User: The target is a DUF465 domain-containing protein from Pseudomonadota: MFPEYRDLISRLKNDDPHFSRLYDKHNNLDQHIQDIEAVRATGTSLDIEKLKKEKLHLKDQIYAILKNGA

The starting binder is an antibody Fv: VH: QVQLVQSGAEVKKPGASVKVSCKASGYTFTSYIMHWVRQAPGQGLEWVGWILPENGGAFYAQKFRGRVTMTRDTSISTAYMELSRLRSDDTAVYYCARASGDIYHYSYALAPWGRGTLVTVSS VL: QAVLTQPPSVSGAPGQRVTISCTGSSSFNIDNKFVHWYQQLPGTAPKLLIYEDDERPSGVPDRFSGSKSGTSASLAITGLQAEDEADYYCQSKDFSLKEAVFGGGTQLTVL

A model of the two together, with the target as the first chain:
């Protein structure tokens, strides 16, 4: 995710608790969506689209920080 | 108030199967992933897998695939773990442990835990 | 070959601060993953102590704290008490295998 910002991401993960939490939330949510999708072939009423919308929101927040050089 | 009550200790011979139960109360059983974790005597914790009670979908650690089956009965809020072709190194306490948040929480932290079911495999 | 490495034991006197480390291997990076911590008192089931790196569940005293930096996570216990004598486990997730992973455990002795 955002390879052009690799060095900034590494620095912010160490120095900015807010950024670090957003980044980790995004990655853990992505993994959770994959887990749920792996079992959805058995049928589910779970709102996977709600989870995907949250993931996109987290990604947008991360990008806004990176774009501004914070 | 949230409780996980597990079935009693089992003694099995090599080659047999065991089915451990975990009865949940105090929360909406179908909304939370249930994990199974084992601990051999004097050893650390080892993750076995999880089940989504809403649909019965389960995912197993690679080490146990082909030998473990996780099921549930939503009418009695009970999860089950069955381990087949038992070996002496399957001797362990088997815990059920609930995801700390419902399916829309994605940390995979485990709370609460059952008290554990000792399964002893000896010839 | 533990994916998460913890010291086998740590010790401290009552009132002191101790830390317990949890380090990912070169092939298992915890930098972008949540780490959780569990306390296991002798003869009992594990109890969630810290989740999502640094969050405390209700009922866990604030003398327990978690942190994560780079490839290492840490559980800190201040004001050490005799009842803190227990085994402590970190936990994360292998995204490739889709498996929860526990550290090998750390036995804390209160001197």
């Amino acid at each position: 995710m955002f390879p052009e910002y690799r060095d900034l991401i590494s620095r912010l993960k160490n120095d900015d608790p807010h950024f670090s939490r957003l980044y980790d939330k995004h990655n853990n949510l992505d993994q959770h969506i994959q887990d749920i999708e792996a079992v959805r072939a058995t049928g589910t009423s779970l709102d996977i689209e709600k989870l995907k919308k949250e993931k996109l929101h987290l990604k947008d927040q991360i990008y806004a920080i990176l774009k501004n050089g914070a | 108030q949230v409780q996980l009550v597990q079935s009693g200790a089992e003694v099995k011979k090599p080659g047999a199967s065991v089915k451990v139960s975990c009865k949940a109360s105090g929360y909406t059983f179908t909304s939370y992933i249930m994990h199974w974790v084992r601990q051999a005597p004097g050893q650390g914790l080892e993750w076995v897998g999880w089940i989504l009670p809403e649909n019965g979908g389960a995912f197993y650690a690679q080490k146990f695939r082909g030998r473990v089956t996780m099921t549930r009965d939503t009418s009695i809020s009970t999860a089950y773990m069955e381990l087949s072709r038992l070996r002496s190194d399957d001797t362990a306490v088997y815990y059920c442990a609930r995801a700390s948040g419902d399916i829309y929480h994605y940390s995979y932290a485990l709370a609460p835990w059952g008290r554990g079911t000792l399964v002893t495999v000896s010839s | 070959q533990a994916v998460l490495t913890q010291p086998p034991s740590v010790s401290g006197a009552p009132g002191q601060r101790v830390t317990i480390s949890c380090t990912g291997s070169s092939s298992f990076n915890i930098d972008n993953k949540f780490v959780h911590w569990y306390q296991q008192l002798p003869g009992t089931a594990p109890k969630l102590l810290i989740y999502e790196d640094d969050e405390r569940p209700s009922g866990v005293p604030d003398r327990f704290s978690g942190s994560k930096s780079g490839t290492s996570a840490s559980l800190a216990i201040t004001g050490l008490q005799a009842e803190d004598e227990a085994d402590y486990y970190c936990q994360s997730k292998d995204f490739s295998l889709k498996e929860a992973v526990f550290g090998g455990g750390t036995q804390l002795t209160v001197l």

Where does it sit on the target?

Expert: It lies along a largely helical surface, with VL around target Arg21 to Gln31 and VH reaching past Ile36 and Val39 to the loop around Leu46. Numbering is sequential along each chain. All structures and outcomes here are predicted, and none is measured.

User: What happens in the first round, VL Glu55 to Thr?

Expert: Glu55 rests against target Arg21 and forms a salt bridge with it. The modelled interaction is about as strong after the replacement, so the starting design remains the running best. Threonine only grazes Arg21. VL Glu52 and Asp54 also pair with that arginine, which may make this bridge dispensable.

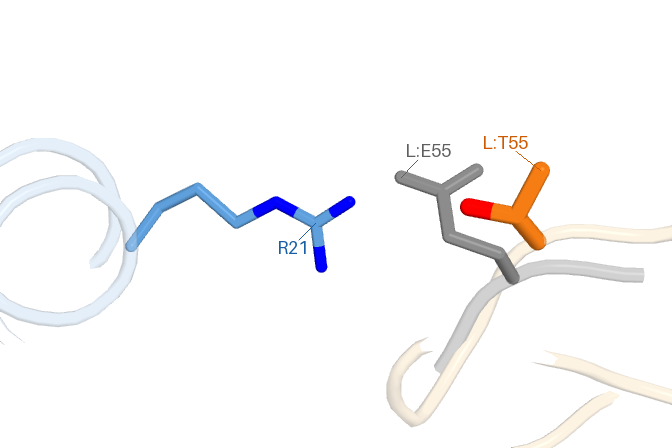
VL Glu55 to Thr beside target Arg21, with the old side chain gray, the new one orange and the target blue. These views use one predicted model apiece and draw its polar contacts as dashes; the discussion ignores those that don't recur across predictions.

User: And VL Asn32 to Asp?

Expert: Asn32 lies against target Tyr23. The result is level by the score, and asparagine stays. Aspartate, similar in shape, keeps the Tyr23 contact, while VL Lys93 slips off target Gln31. The added charge seems to bring no net benefit.

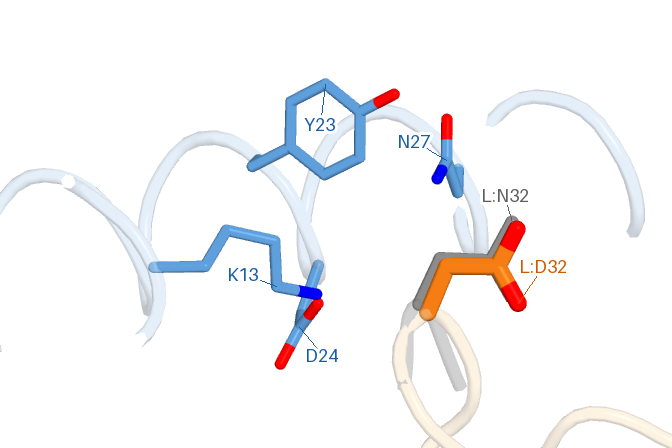
VL Asn32 to Asp among target Lys13, Tyr23, Asp24 and Asn27.

User: What about VH Tyr104 to Lys?

Expert: This CDR-H3 tyrosine nestles against target Asp47, Lys50 and Leu51 and hydrogen bonds to the Asp47 backbone. The replacement is predicted to destabilize the complex and is dropped. The lysine cannot be placed reliably, so any reason is tentative, but it removes a broad ring and could bring positive charge near target Lys50.

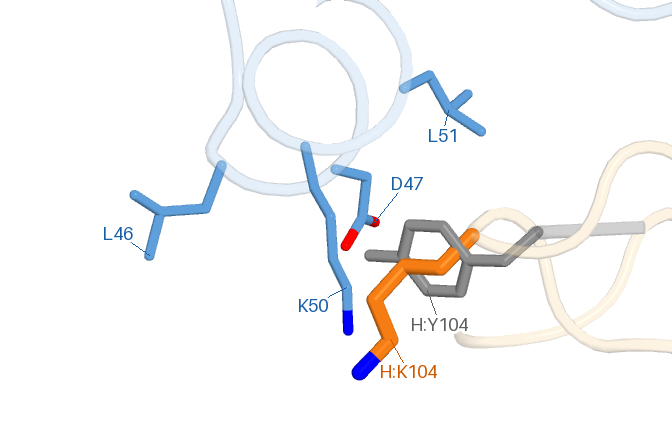
VH Tyr104 to Lys with target Leu46, Asp47, Lys50 and Leu51.

User: How does VL Glu55 to Trp fare?

Expert: This again removes a salt bridge to target Arg21. It is computed to be neutral and is not kept. Tryptophan finds no lasting contact, and VH Glu54 loses its packing against target Thr44. VL position 55 appears peripheral enough to tolerate a bulky ring.

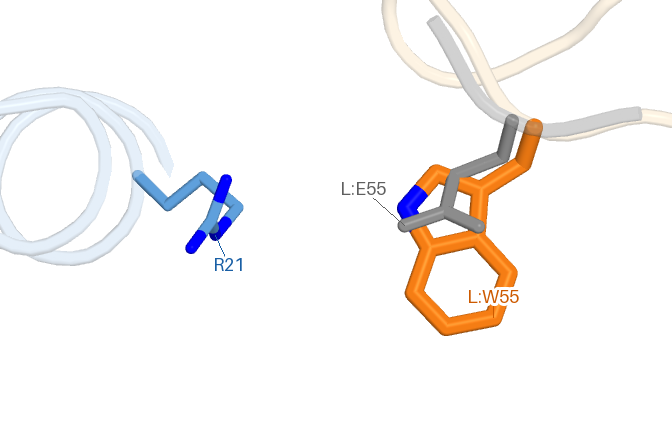
VL Glu55 to Trp near target Arg21.

User: What does VL Phe95 to Gly do?

Expert: Phe95, in CDR-L3, covers target Asn27, Asn28 and Gln31. The modelled interaction gets weaker, so phenylalanine stays. Glycine scarcely reaches Gln31, and VL Lys93 loses its contact there too. The ring probably supplies useful surface contact, even against these polar side chains.

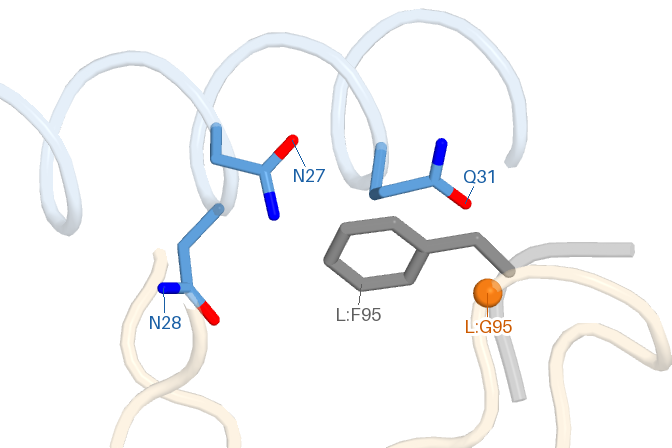
VL Phe95 to Gly facing target Asn27, Asn28 and Gln31.

User: And VH Ile33 to Trp?

Expert: Ile33, in CDR-H1, just brushes target His32 and Ile36. The replacement is computed to be unfavorable and is set aside. Tryptophan presses against both residues and target Val39, but VH Glu54 loses a hydrogen bond to target Ser45, and VH Tyr104 leaves target Lys50. The extra bulk may push neighboring loops out of position.

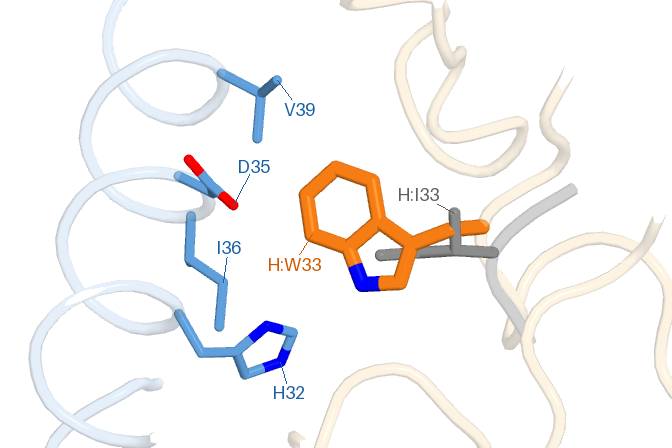
VH Ile33 to Trp with target His32, Asp35, Ile36 and Val39.

User: What comes of VL Lys93 to Tyr?

Expert: Lys93 touches target Gln31 and forms a salt bridge with Asp35. The variant is inferior by the score, leaving the running best unchanged. Tyrosine keeps the Gln31 contact and hydrogen bonds to Asp35. VH Phe59 gains contact with target Ala38 and Val39, while VL Lys98 loses its hydrogen bond to target Gln34. A neutral hydroxyl likely cannot make up for the charge pairing.

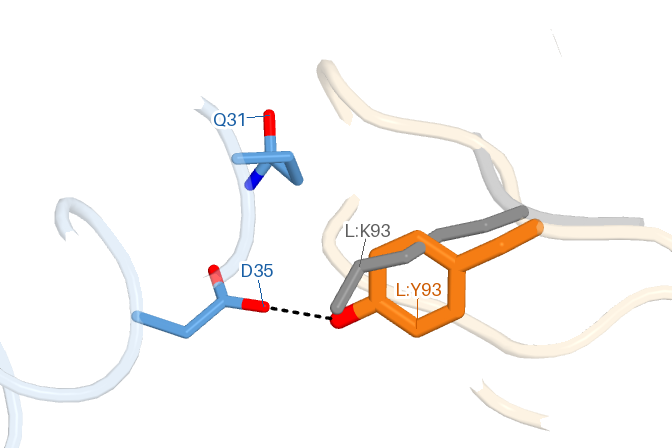
VL Lys93 to Tyr beside target Gln31 and Asp35.

User: How about VL Asp53 to Asn?

Expert: Asp53, in CDR-L2, sits close to target Asp24, another negative charge. The replacement is predicted to stabilize the complex and becomes the running best. Asparagine hydrogen bonds to Asp24, and VL Lys33 gains a backbone hydrogen bond with the same residue. Trading repulsion for a similarly sized donor probably outweighs the hydrogen bonds lost elsewhere: VH Glu54 with target Ser45, VL Asp31 with target Lys13, and VL Lys98 with target Gln34.

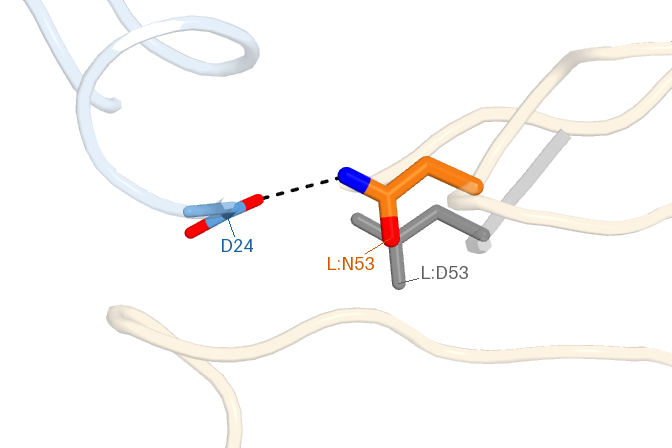
VL Asp53 to Asn next to target Asp24.

User: What happens with VH Glu54 to Leu?

Expert: This CDR-H2 glutamate leans on target Thr44 and hydrogen bonds to it and to the Ser45 backbone. Predicted stability hardly differs from the running best, so glutamate stays. Leucine settles against target Leu46 instead, and that nonpolar contact may offset the lost bonds.

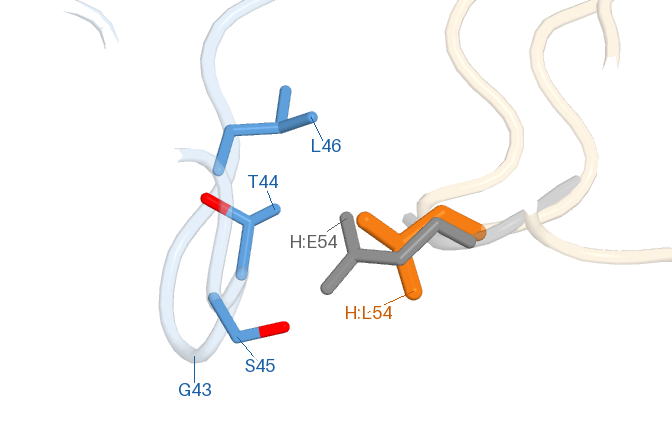
VH Glu54 to Leu along target Gly43, Thr44, Ser45 and Leu46.

User: And VH Tyr108 to Thr?

Expert: In the running best, this CDR-H3 tyrosine lies against target Asn28 and His32 and hydrogen bonds to His32 and Asp35. The round is roughly a tie by the score, and threonine is not adopted. It only skims Asn28, but hydrogen bonds return between VH Glu54 and target Ser45, VH Asn55 and target Thr42, and VL Lys98 and target Gln34. These may compensate for the missing ring.

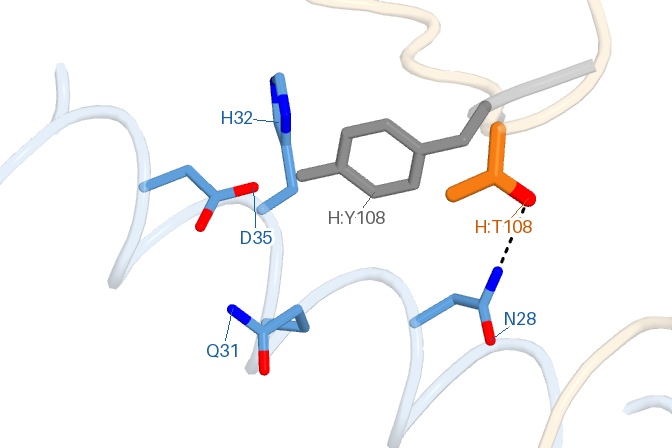
VH Tyr108 to Thr with target Asn28, Gln31, His32 and Asp35.

User: What about VL Glu55 to Gln?

Expert: Glu55 still pairs with target Arg21. The modelled interaction is essentially unchanged, as is the running best. Glutamine stays against Arg21 without a salt bridge, and VH Ile103 loses its packing on target His32. As with threonine and tryptophan, the charge here seems unnecessary.

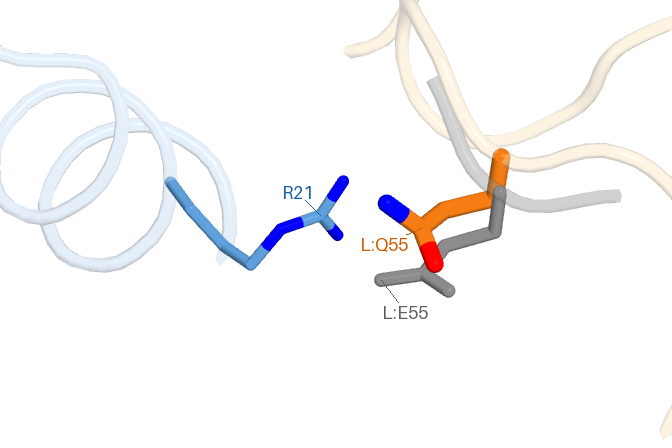
VL Glu55 to Gln beside target Arg21.

User: How does VL Phe34 to Lys turn out?

Expert: Phe34, in CDR-L1, spans target Asp24, Lys25 and Asn28. The replacement is predicted to destabilize the complex greatly and is dropped. Lysine touches Asp24 and Asn28 but no longer Lys25. VH Glu54 regains its bond to target Ser45, but packing on target Thr44 and Asp47 is lost, as is the backbone hydrogen bond between VL Asn32 and target Asn27. Swapping a flat ring for a positive charge near Lys25 plausibly unsettles the wider interface.

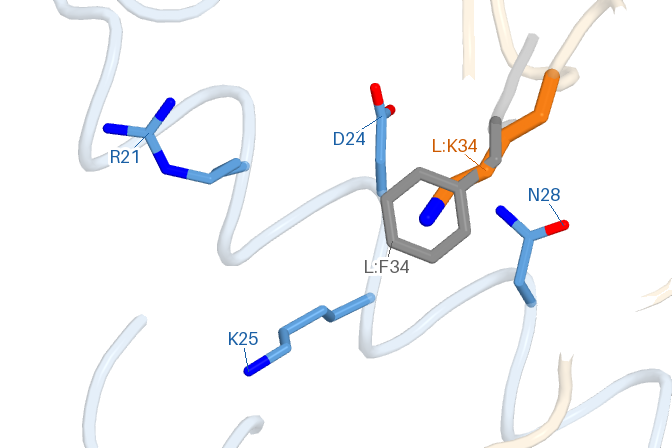
VL Phe34 to Lys among target Arg21, Asp24, Lys25 and Asn28.

User: And VH Tyr108 to Gly?

Expert: The tyrosine still contacts target Asn28, His32 and Asp35. Glycine is computed to be favorable and joins VL Asn53 in the running best. It makes only faint contact with Asn28, and VH Glu54 recovers its hydrogen bond to target Ser45. Threonine restores that bond too without a gain, so contacts do not explain the difference. Perhaps glycine's flexibility or minimal size lets CDR-H3 settle more easily.

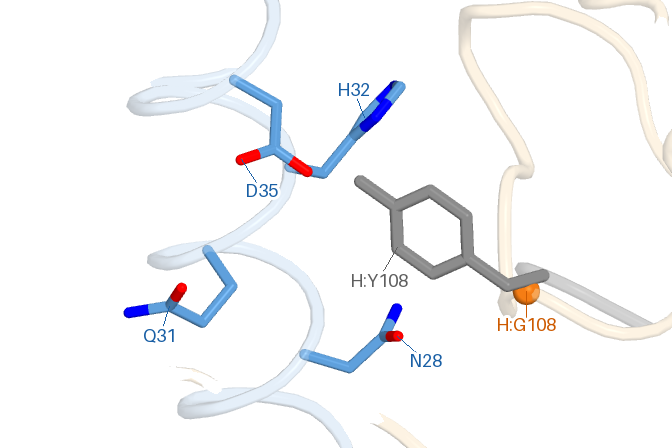
VH Tyr108 to Gly with target Asn28, Gln31, His32 and Asp35.

User: What does VH Leu52 to Ile do?

Expert: Leu52, in CDR-H2, has no consistent contact with the target. The modelled interaction gets stronger, and the replacement is carried forward. Isoleucine meets target Ile36, VH Glu54 reaches target Leu46, and VH Asn55 hydrogen bonds to target Thr44, although VH Ile103 loses its packing on target His32. Branching nearer the backbone likely fits this nonpolar patch better.

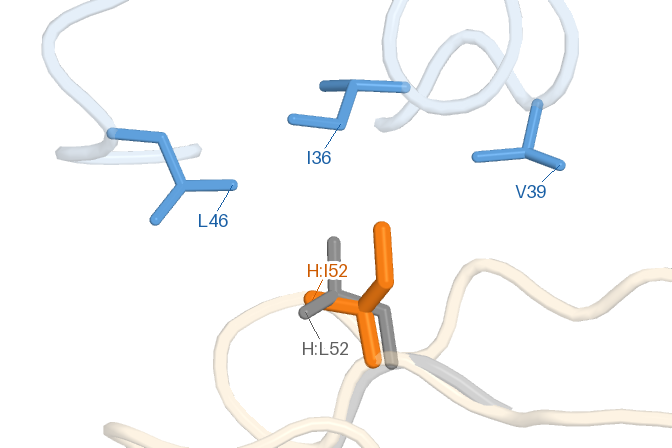
VH Leu52 to Ile near target Ile36, Val39 and Leu46.

User: What about VH Ser107 to Trp?

Expert: Ser107, in CDR-H3, lightly touches target Asn28. The variant is inferior to the running best by the score, so serine stays. Tryptophan lies on target Lys25 and Leu29, and VL Phe95 gains contacts with target Asn28 and Gln31, but VH Tyr106 loses its backbone hydrogen bond with Asn28. Accommodating the ring may distort the loop.

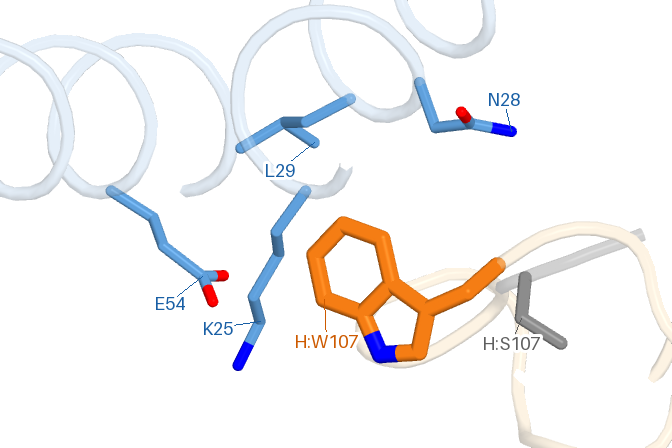
VH Ser107 to Trp with target Lys25, Asn28, Leu29 and Glu54.

User: Which design is best overall?

Expert: It combines VL Asp53 to Asn, VH Tyr108 to Gly and VH Leu52 to Ile. It is far superior to the start by the score, and its interface is predicted with confidence.

Its sequence is: VH: QVQLVQSGAEVKKPGASVKVSCKASGYTFTSYIMHWVRQAPGQGLEWVGWIIPENGGAFYAQKFRGRVTMTRDTSISTAYMELSRLRSDDTAVYYCARASGDIYHYSGALAPWGRGTLVTVSS VL: QAVLTQPPSVSGAPGQRVTISCTGSSSFNIDNKFVHWYQQLPGTAPKLLIYENDERPSGVPDRFSGSKSGTSASLAITGLQAEDEADYYCQSKDFSLKEAVFGGGTQLTVL

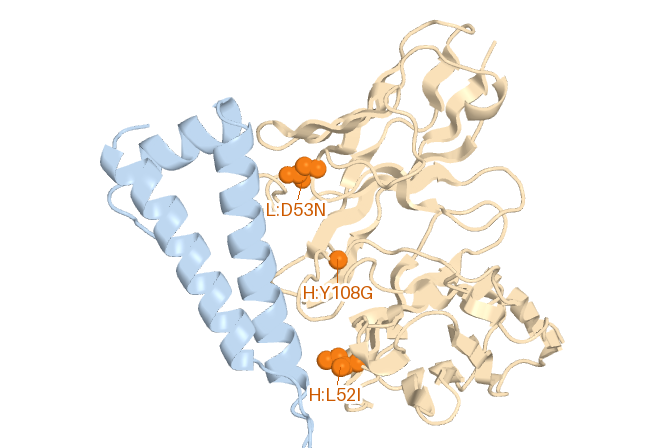
The whole final complex, with the target pale blue, the binder pale orange and the changed side chains as orange spheres.

User: What does this target want from a binder?

Expert: The predictions favor aromatic rings at VL 34 and VL 95, against the target helix from Asp24 to Gln31, and at VH 104, against target Asp47, Lys50 and Leu51. They also favor lysine at VL 93 for target Asp35, a neutral hydrogen bond donor at VL 53 for target Asp24, isoleucine at VH 52 for target Ile36, and glycine at VH 108. VL 32, VL 55 and VH 54 tolerate the replacements tried.

They disfavor an acid at VL 53, lysine at VL 34 or VH 104, stripping VL 95 to glycine, and tyrosine in place of the charge at VL 93. They also argue against tryptophan at VH 33 or VH 107, where new contacts come at the expense of existing ones.